# Antibody replacements against an Agricanvirus virion protein

The target was a virion structural protein from Agricanvirus, or possibly a single domain of it.

Target sequence: MKQVAANVNVLSVDYRFGAKQMETYAKFITDALTAGRKVFIYADKEARAKVNELFPNVLGQEVMEKVLVRAYPISELTAVNVGRGMSNMSAIFISETGRYTDLITKTFSVVTGHDALIVECSEVVA

The site lay mostly on helices, with adjoining strands and loops. Facing it was an antibody Fv, made of the variable domains of a heavy chain (HC) and a light chain (LC).

Starting design: VH: QVQLQESGPGLVKPSQTLSLTCSFSGFSLTSKSSGIGWIRQPSGKGLEWLAHIMYSGKTYYNPSLKSRLTISKDTSKNQVSLKITSVTAADTAVYFCAHLKRGPGILSYWGQGTLVTVSS VL: DIQMTQSTSSLSASVGDRVTITCRASQSVDERLNWYQQKPGKAVKLLIYYADLDQSGVPSRFSGSGSGTDYTLTISSLQQEDFATYFCQQFLNRLVTFGQGTKLEIK

The two are predicted to dock like this:
Amino acid sequence: MKQVAANVNVLSVDYRFGAKQMETYAKFITDALTAGRKVFIYADKEARAKVNELFPNVLGQEVMEKVLVRAYPISELTAVNVGRGMSNMSAIFISETGRYTDLITKTFSVVTGHDALIVECSEVVA
Amino acid sequence: QVQLQESGPGLVKPSQTLSLTCSFSGFSLTSKSSGIGWIRQPSGKGLEWLAHIMYSGKTYYNPSLKSRLTISKDTSKNQVSLKITSVTAADTAVYFCAHLKRGPGILSYWGQGTLVTVSS
Amino acid sequence: DIQMTQSTSSLSASVGDRVTITCRASQSVDERLNWYQQKPGKAVKLLIYYADLDQSGVPSRFSGSGSGTDYTLTISSLQQEDFATYFCQQFLNRLVTFGQGTKLEIK
């Protein structure tokens, strides 16, 4: 896991939903909720299906009811606008491509109280 | 492979207690996300949610009916029961149970339903 | 109490048509919205959960979309077996309400 800004870490993985990755996501979410942060998961459609399949069994239903699962940004405009107008936001970004990592990093590094975990998978098959 | 079957009395007199049982197979109430919900449908009308019970034993009730409803589980028998007190003709409906495979509020697999008629 | 409104109670269409069924919530439900299919004599079937996720075994011609208060179910090319009643359902805050249903009939 590589820190790319004060409150932004990038997790480079071969598999997005292995046991090790699930432990990392669970710790990030539980730490954020304990700190009173608003918690989001921005994920592509395939990843959102996996989140809804796997995360309730690891974290429990009550925790997952507090987590907002949203579509991964589909354009540069939407990637730039993620988190604008909010404070104390914690977000996990999961996609096959990591396409907007730099834009998301810039957005989250300048907003007070935000933090992010960006998941990149280098083994994406086109 | 997932199967749910409702059983009930068919006919109930007004003011009595309606008891329903959901018997299920192909899953167990041991997953943190698992549970059973009850839904009813009066003839020619829409669906009305009644209650959920989760693997933990935690229960959720429709607020408009909460005072009349009791949901309980018997995990050793793979059964969930619903009781509705003080029934009236308005309680005449087909009653469904459903599997909450993905947590509360997502009714993944449904039984065929059982008709209950409340009549003098 | 969150109300779910399906403004169209009945909809006529032909095999091969593209069909869209709409659902409006009285407040934002944050994509906590499901779609169900009901046919006489058959168990109710979950089609779509969390607004746009496909339940296992559901044909690819069914898709869901929407956010906030406005949600849609789309059937891209209607088949004979798709004539049924379709319900939307929200589950925000662990409470459940259904829309009134939209009956899809043969034209």

The helical part of the site included Lys45, Arg48, Asn57, Gln61, Glu62 and Glu65, while the strands contributed Phe40, Leu68 and Arg70. We will always mark antibody residues HC or LC, so unmarked residues belong to the target. Numbering runs sequentially along each chain and follows no antibody scheme.

Each trial was compared with the parent sequence, meaning the best design up to that point. All structures were predicted, and every effect came from comparing computed interfaces, with nothing measured.

## 1. HC M54L

We begin in CDR-H2 with HC M54L, where predicted affinity rose sharply. The methionine had only grazed Gln61, whereas the leucine packed against it. HC Lys32 also shifted from Asn57 toward Val58, Gly60 and the Gln61 backbone, while HC Ser31 lost its hydrogen bond to Asn57 and HC Lys58 its salt bridge to Glu62. A branched, less flexible side chain may have seated this region better. The variant became the parent sequence.

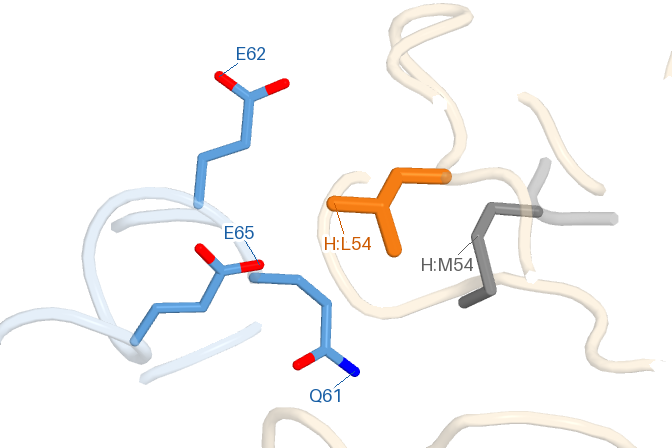
HC M54L beside Gln61, Glu62 and Glu65, with the old side chain in gray, the new one in orange and target residues in blue. Each close-up shows one of several predicted models, with close polar atoms joined by dashes; the discussion ignores those that don't recur across predictions.

## 2. LC D30Y

With LC D30Y, in CDR-L1, the predicted effect was positive. The aspartate had formed a salt bridge with Arg70, and the tyrosine instead lay against both Leu68 and Arg70. Nearby, LC Arg32 gained contacts with Met64 and Glu65. An aromatic ring can cover a leucine and the flat face of an arginine, which probably outweighed the lost charge pair. This replacement was carried forward.

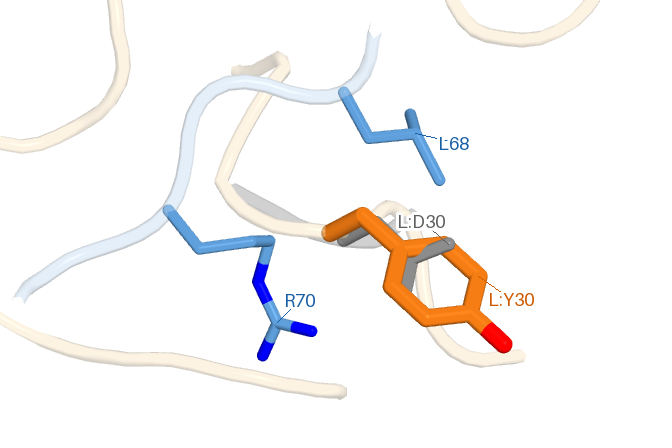
LC D30Y with target Leu68 and Arg70.

## 3. HC I36V

HC I36V, in CDR-H1, left predicted affinity about where it was. Neither residue made lasting contact with the target, so removing a methyl group apparently mattered little. The parent sequence stayed.

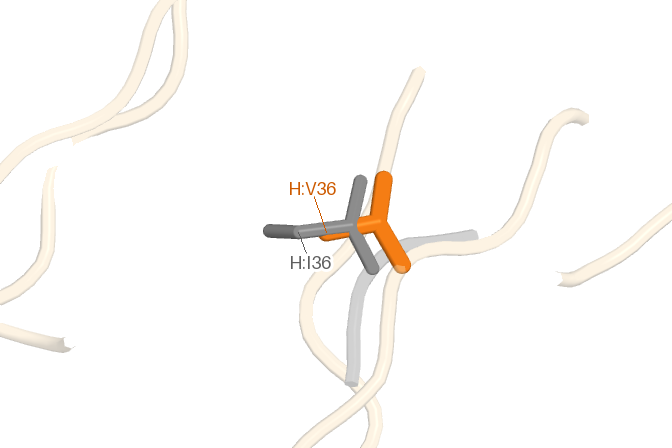
HC I36V, with no target residue near enough to draw.

## 4. HC L54P and LC R32F

Pairing HC L54P with LC R32F made the design far less likely to bind, by the model. In the parent sequence, HC Leu54 rested on Gln61, and LC Arg32 hydrogen-bonded to the backbone of Met64, Glu65 and Val67. The variant could not be placed reliably on the target, so its contacts were unknown. Proline may have distorted CDR-H2, but this trial could not separate the replacements, and both were dropped.

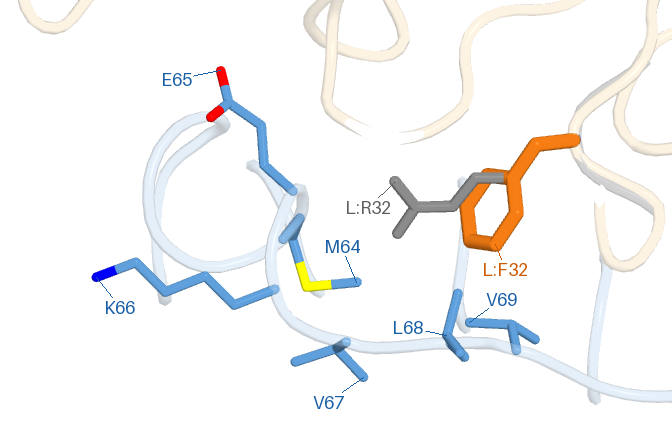
LC R32F, overlaid on the parent sequence's pose, with target residues Met64 through Val69.

## 5. HC G35S and HC R102G

Next came HC G35S in CDR-H1 with HC R102G in CDR-H3, and predicted affinity rose. HC Gly35 had hardly reached Gln61, but the serine hydrogen-bonded to it. HC Arg102 had only brushed Asn52, Glu53 and Pro56, while the glycine bonded to Gln61 through its backbone. The salt bridge from HC Lys58 to Glu62 also returned.

A glutamine amide both donates and accepts hydrogen bonds, so surrounding it with partners plausibly helped. Neither replacement could be credited alone, and both entered the parent sequence.

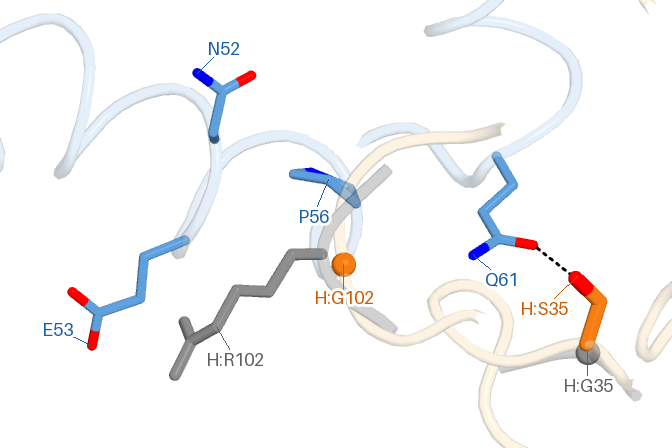
HC R102G and HC G35S with target Asn52, Glu53, Pro56 and Gln61.

## 6. LC R94G

The predicted effect of LC R94G, in CDR-L3, was neutral. The arginine had leaned on Glu65, and the glycine offered that residue a backbone hydrogen bond instead, perhaps an even trade. HC Lys58 lost its salt bridge without evident cost. The replacement was not kept.

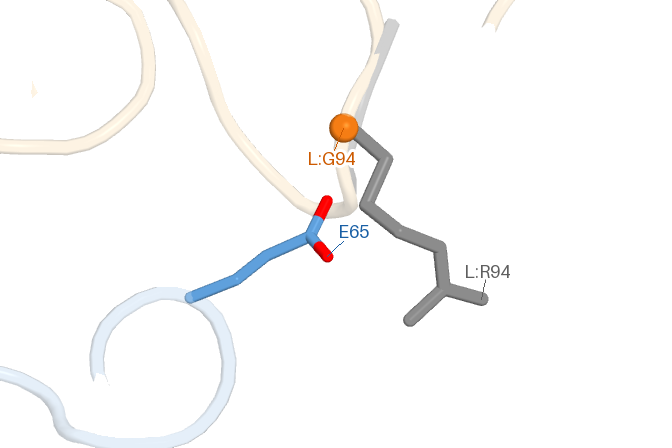
LC R94G beside target Glu65.

## 7. HC I106T

HC I106T, in CDR-H3, made no appreciable difference to predicted affinity. The side chain became smaller and more polar, but it had no stable target contact in either form. The parent sequence remained as it was.

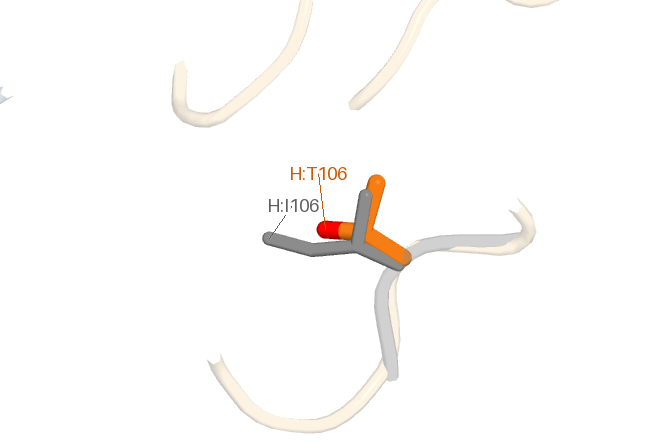
HC I106T, with no target residue within drawing range.

## 8. HC S56K and HC G102P

When HC S56K in CDR-H2 was combined with HC G102P, predicted affinity fell. The lysine lost the serine's faint contact with Glu62. The proline gave up the backbone hydrogen bond to Gln61 and merely skimmed Asn52, while HC Lys32 lost its bonds to Val58 and Gln61. Proline lacks an amide hydrogen and restricts the backbone, a plausible cause, although the lysine may have contributed. Neither was retained.

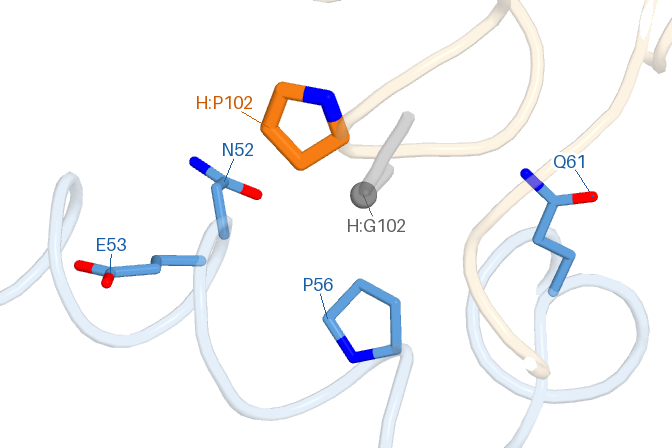
HC G102P with target Asn52, Glu53, Pro56 and Gln61.

## 9. LC Y30E

LC Y30E had a negative predicted effect. In the parent sequence the tyrosine now covered Phe40 as well as Leu68 and Arg70, whereas the glutamate scarcely reached Leu68 and formed no salt bridge with Arg70. LC Arg32 also lost its bonds to the Met64 and Glu65 backbone. This patch seemed to prefer a broad ring to a negative charge, and the tyrosine stayed.

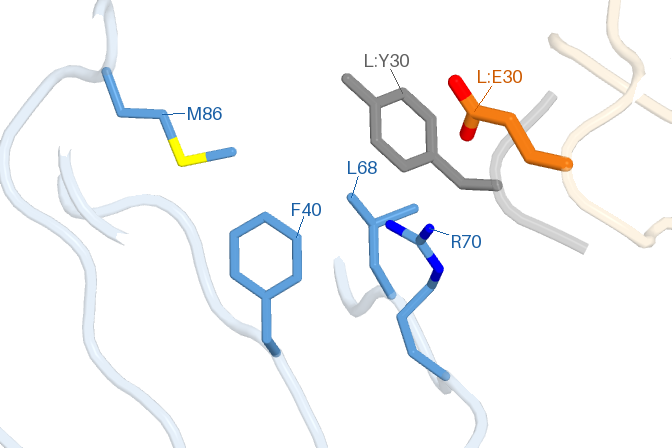
LC Y30E with target Phe40, Leu68, Arg70 and Met86.

## 10. LC Y30D and LC D54L

With LC Y30D and, in CDR-L2, LC D54L, the model made binding less likely. LC Asp30 kept only glancing contact with Leu68 and Arg70 where the ring had packed, and LC Leu54 lost the aspartate's salt bridge to Lys45 without finding another partner. Either loss could have mattered, and the pair was set aside.

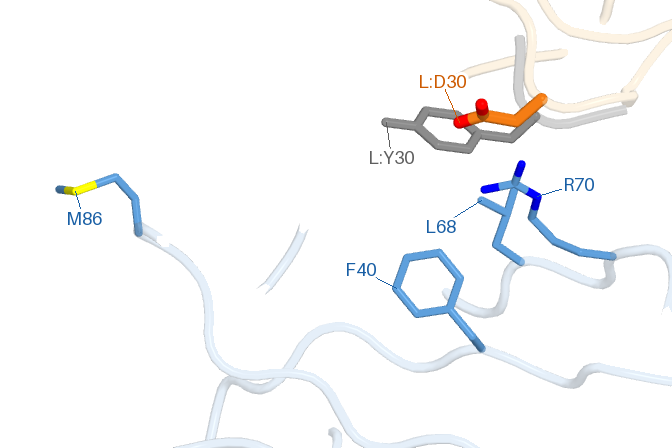
LC Y30D with target Phe40, Leu68, Arg70 and Met86.

## 11. HC K32S

Predicted affinity held steady under HC K32S, in CDR-H1. The lysine had stretched along Val58, Leu59 and Gly60 and bonded to the Val58 backbone. The serine bonded to the backbone of Pro56 and Asn57 instead. Both made the same main-chain hydrogen bond with Gln61, which may have mattered more than side-chain length. The parent sequence kept its lysine.

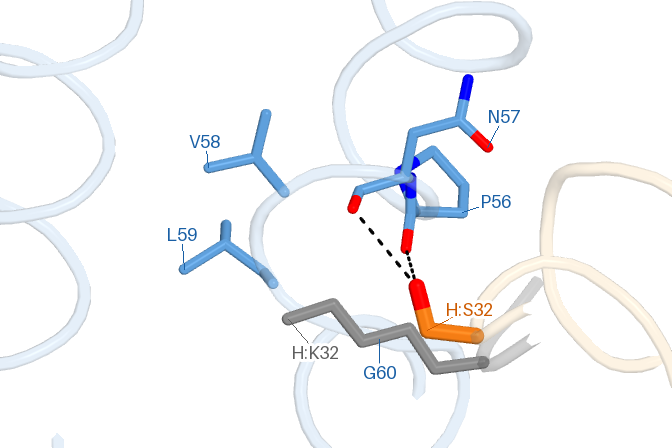
HC K32S along target residues Pro56 through Gly60.

## 12. LC E31V

LC E31V, in CDR-L1, lowered predicted affinity. The glutamate had both packed against Arg70 and formed a salt bridge with it, and the valine preserved only the packing. Since no other contact changed, the charge pair was the likely difference, and the glutamate stayed. Notice that adjacent positions appeared to want different things near Arg70: a ring at LC 30 and an acid at LC 31.

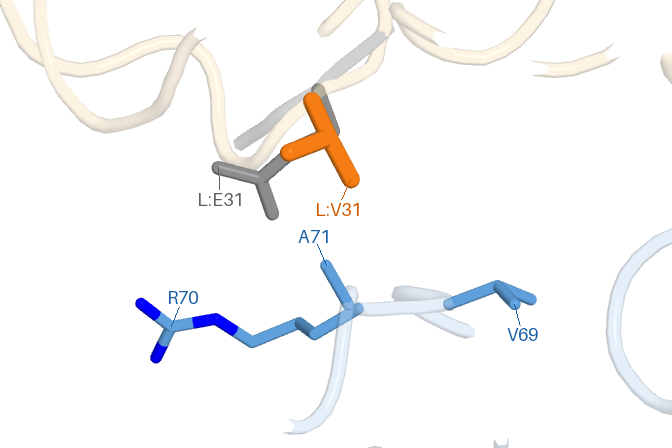
LC E31V with target Val69, Arg70 and Ala71.

## 13. LC R32L

After LC R32L, the design was about as likely to bind as before, by the model. The arginine's hydrogen bonds to the backbone of Met64, Glu65 and Val67 disappeared, and the leucine only grazed Leu68. However, HC Tyr55 settled against Gly60 and Gln61, and HC Gly103 gained a main-chain bond with Asn52. Those gains may have compensated. The replacement was not adopted.

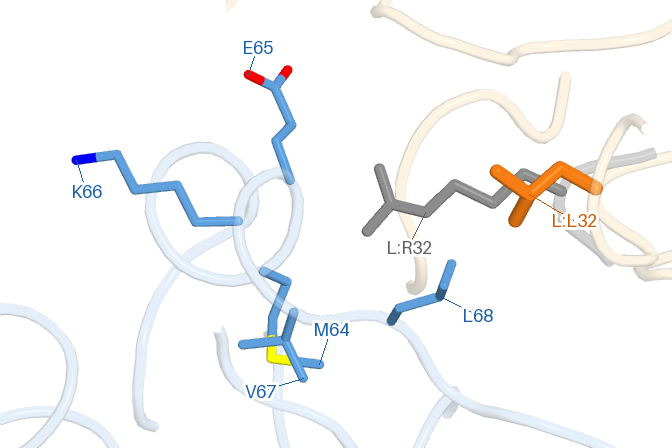
LC R32L with target residues Met64 through Leu68.

## 14. LC R32Y and LC R94Q

Together, LC R32Y and LC R94Q had no clear predicted effect. The tyrosine kept a bond to the Val67 backbone and reached that of Val69 in place of Met64 and Glu65. The glutamine rested on Glu65, as LC Arg94 had. HC Tyr55 gained packing, while LC Asp54 lost its salt bridge to Lys45. These changes seemed to balance, and the parent sequence stood.

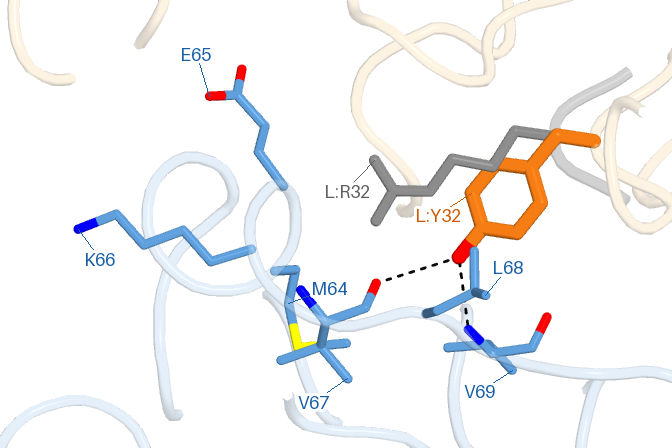
LC R32Y with target residues Met64 through Val69.

## 15. HC P104L

HC P104L, in CDR-H3, left predicted affinity essentially unchanged. The proline had sat against Met64 and Glu65, and the leucine sat against Gln61 and Glu65. Either nonpolar residue apparently served, and new bonds to Glu65 from LC Arg32 and LC Asn93 brought no net benefit. The proline was retained.

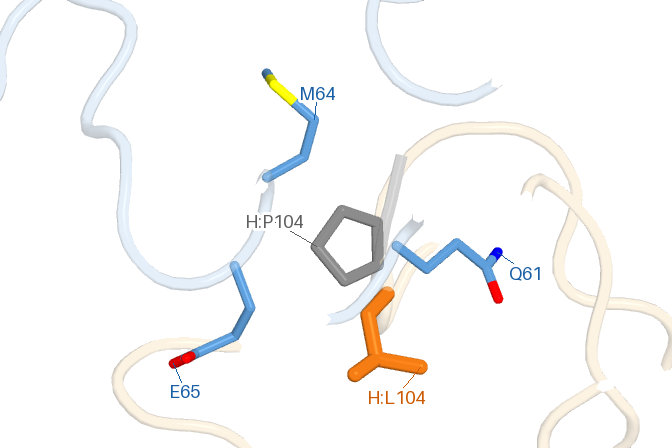
HC P104L with target Gln61, Met64 and Glu65.

## 16. HC S33Y and HC S56H

With HC S33Y in CDR-H1 and HC S56H, predicted affinity fell steeply. The tyrosine kept the packing against Pro56 and Asn57 and the backbone bond to Gln61, but lost the serine's hydrogen bond to Asn57. Next door, HC Lys32 came away from Val58 and Gly60. The histidine turned a faint contact with Glu62 into a hydrogen bond. The bulky tyrosine may have displaced its loop, but neither replacement was tested alone, and both were discarded.

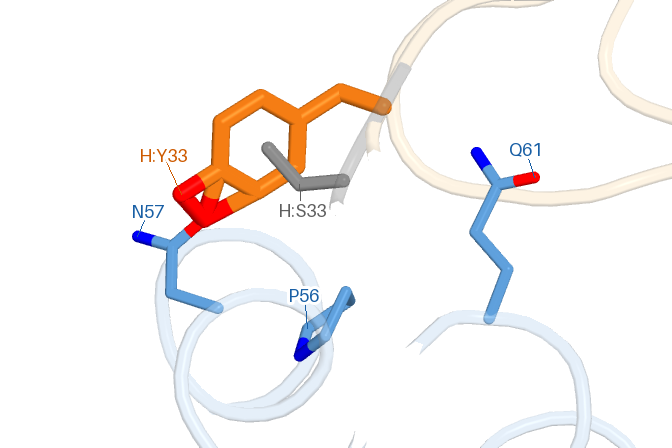
HC S33Y with target Pro56, Asn57 and Gln61.

## 17. LC Y30D

For LC Y30D on its own, the predicted effect was negative. The ring's packing against Phe40, Leu68 and Arg70 vanished, the aspartate found no lasting partner, and LC Arg32 lost contacts with Met64 and Glu65. This replacement could therefore have accounted for the decline in trial 10, leaving the role of LC D54L unresolved. The parent sequence was unchanged.

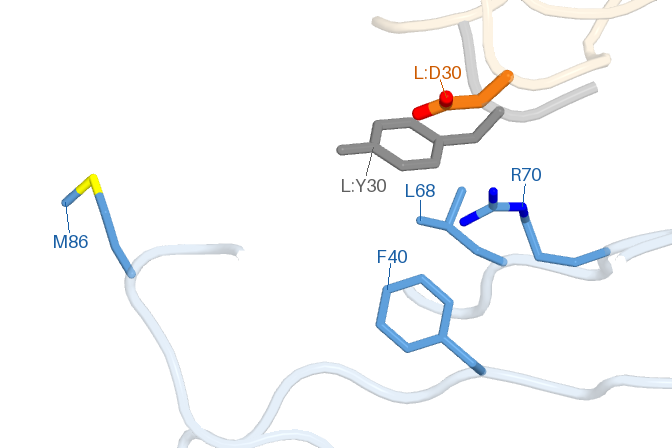
LC Y30D beside target Phe40, Leu68, Arg70 and Met86.

## The resulting design

The best design overall carried HC G35S, HC M54L, HC R102G and LC D30Y. Its interface was predicted with confidence, and by the model it was far more likely to bind than the starting design.

Final design: VH: QVQLQESGPGLVKPSQTLSLTCSFSGFSLTSKSSSIGWIRQPSGKGLEWLAHILYSGKTYYNPSLKSRLTISKDTSKNQVSLKITSVTAADTAVYFCAHLKGGPGILSYWGQGTLVTVSS VL: DIQMTQSTSSLSASVGDRVTITCRASQSVYERLNWYQQKPGKAVKLLIYYADLDQSGVPSRFSGSGSGTDYTLTISSLQQEDFATYFCQQFLNRLVTFGQGTKLEIK

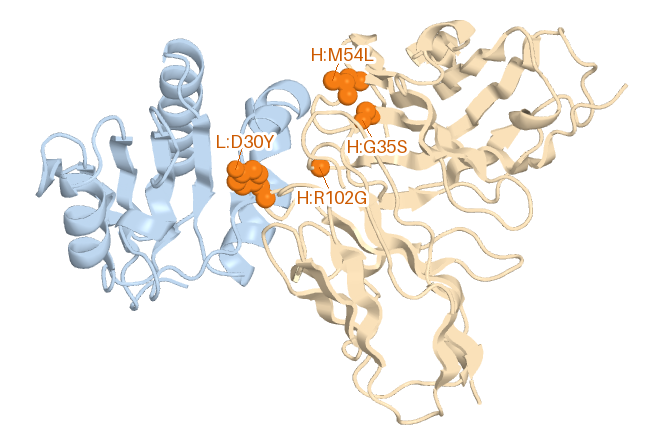
The whole final complex, with the target in pale blue, the antibody in pale orange and side chains that differ from the start as orange spheres.

So what did this target want? On the heavy chain, the predictions favored a close fit around Gln61: leucine at HC 54, which finally rested on neighboring Glu62, and the combination of serine at HC 35 with glycine at HC 102. HC Ser33 added a small hydrogen-bonding partner for Asn57. On the light chain, they favored an aromatic ring at LC 30 over Phe40, Leu68 and Arg70, beside an acid at LC 31 to pair with Arg70. There was more freedom at HC 32, 36, 104 and 106 and at LC 32 and 94.

The predictions argued against an acid at LC 30 and against removing the charge at LC 31. With less certainty, because these replacements came in pairs, they also argued against proline at HC 54 or HC 102 and larger side chains at HC 33 or HC 56.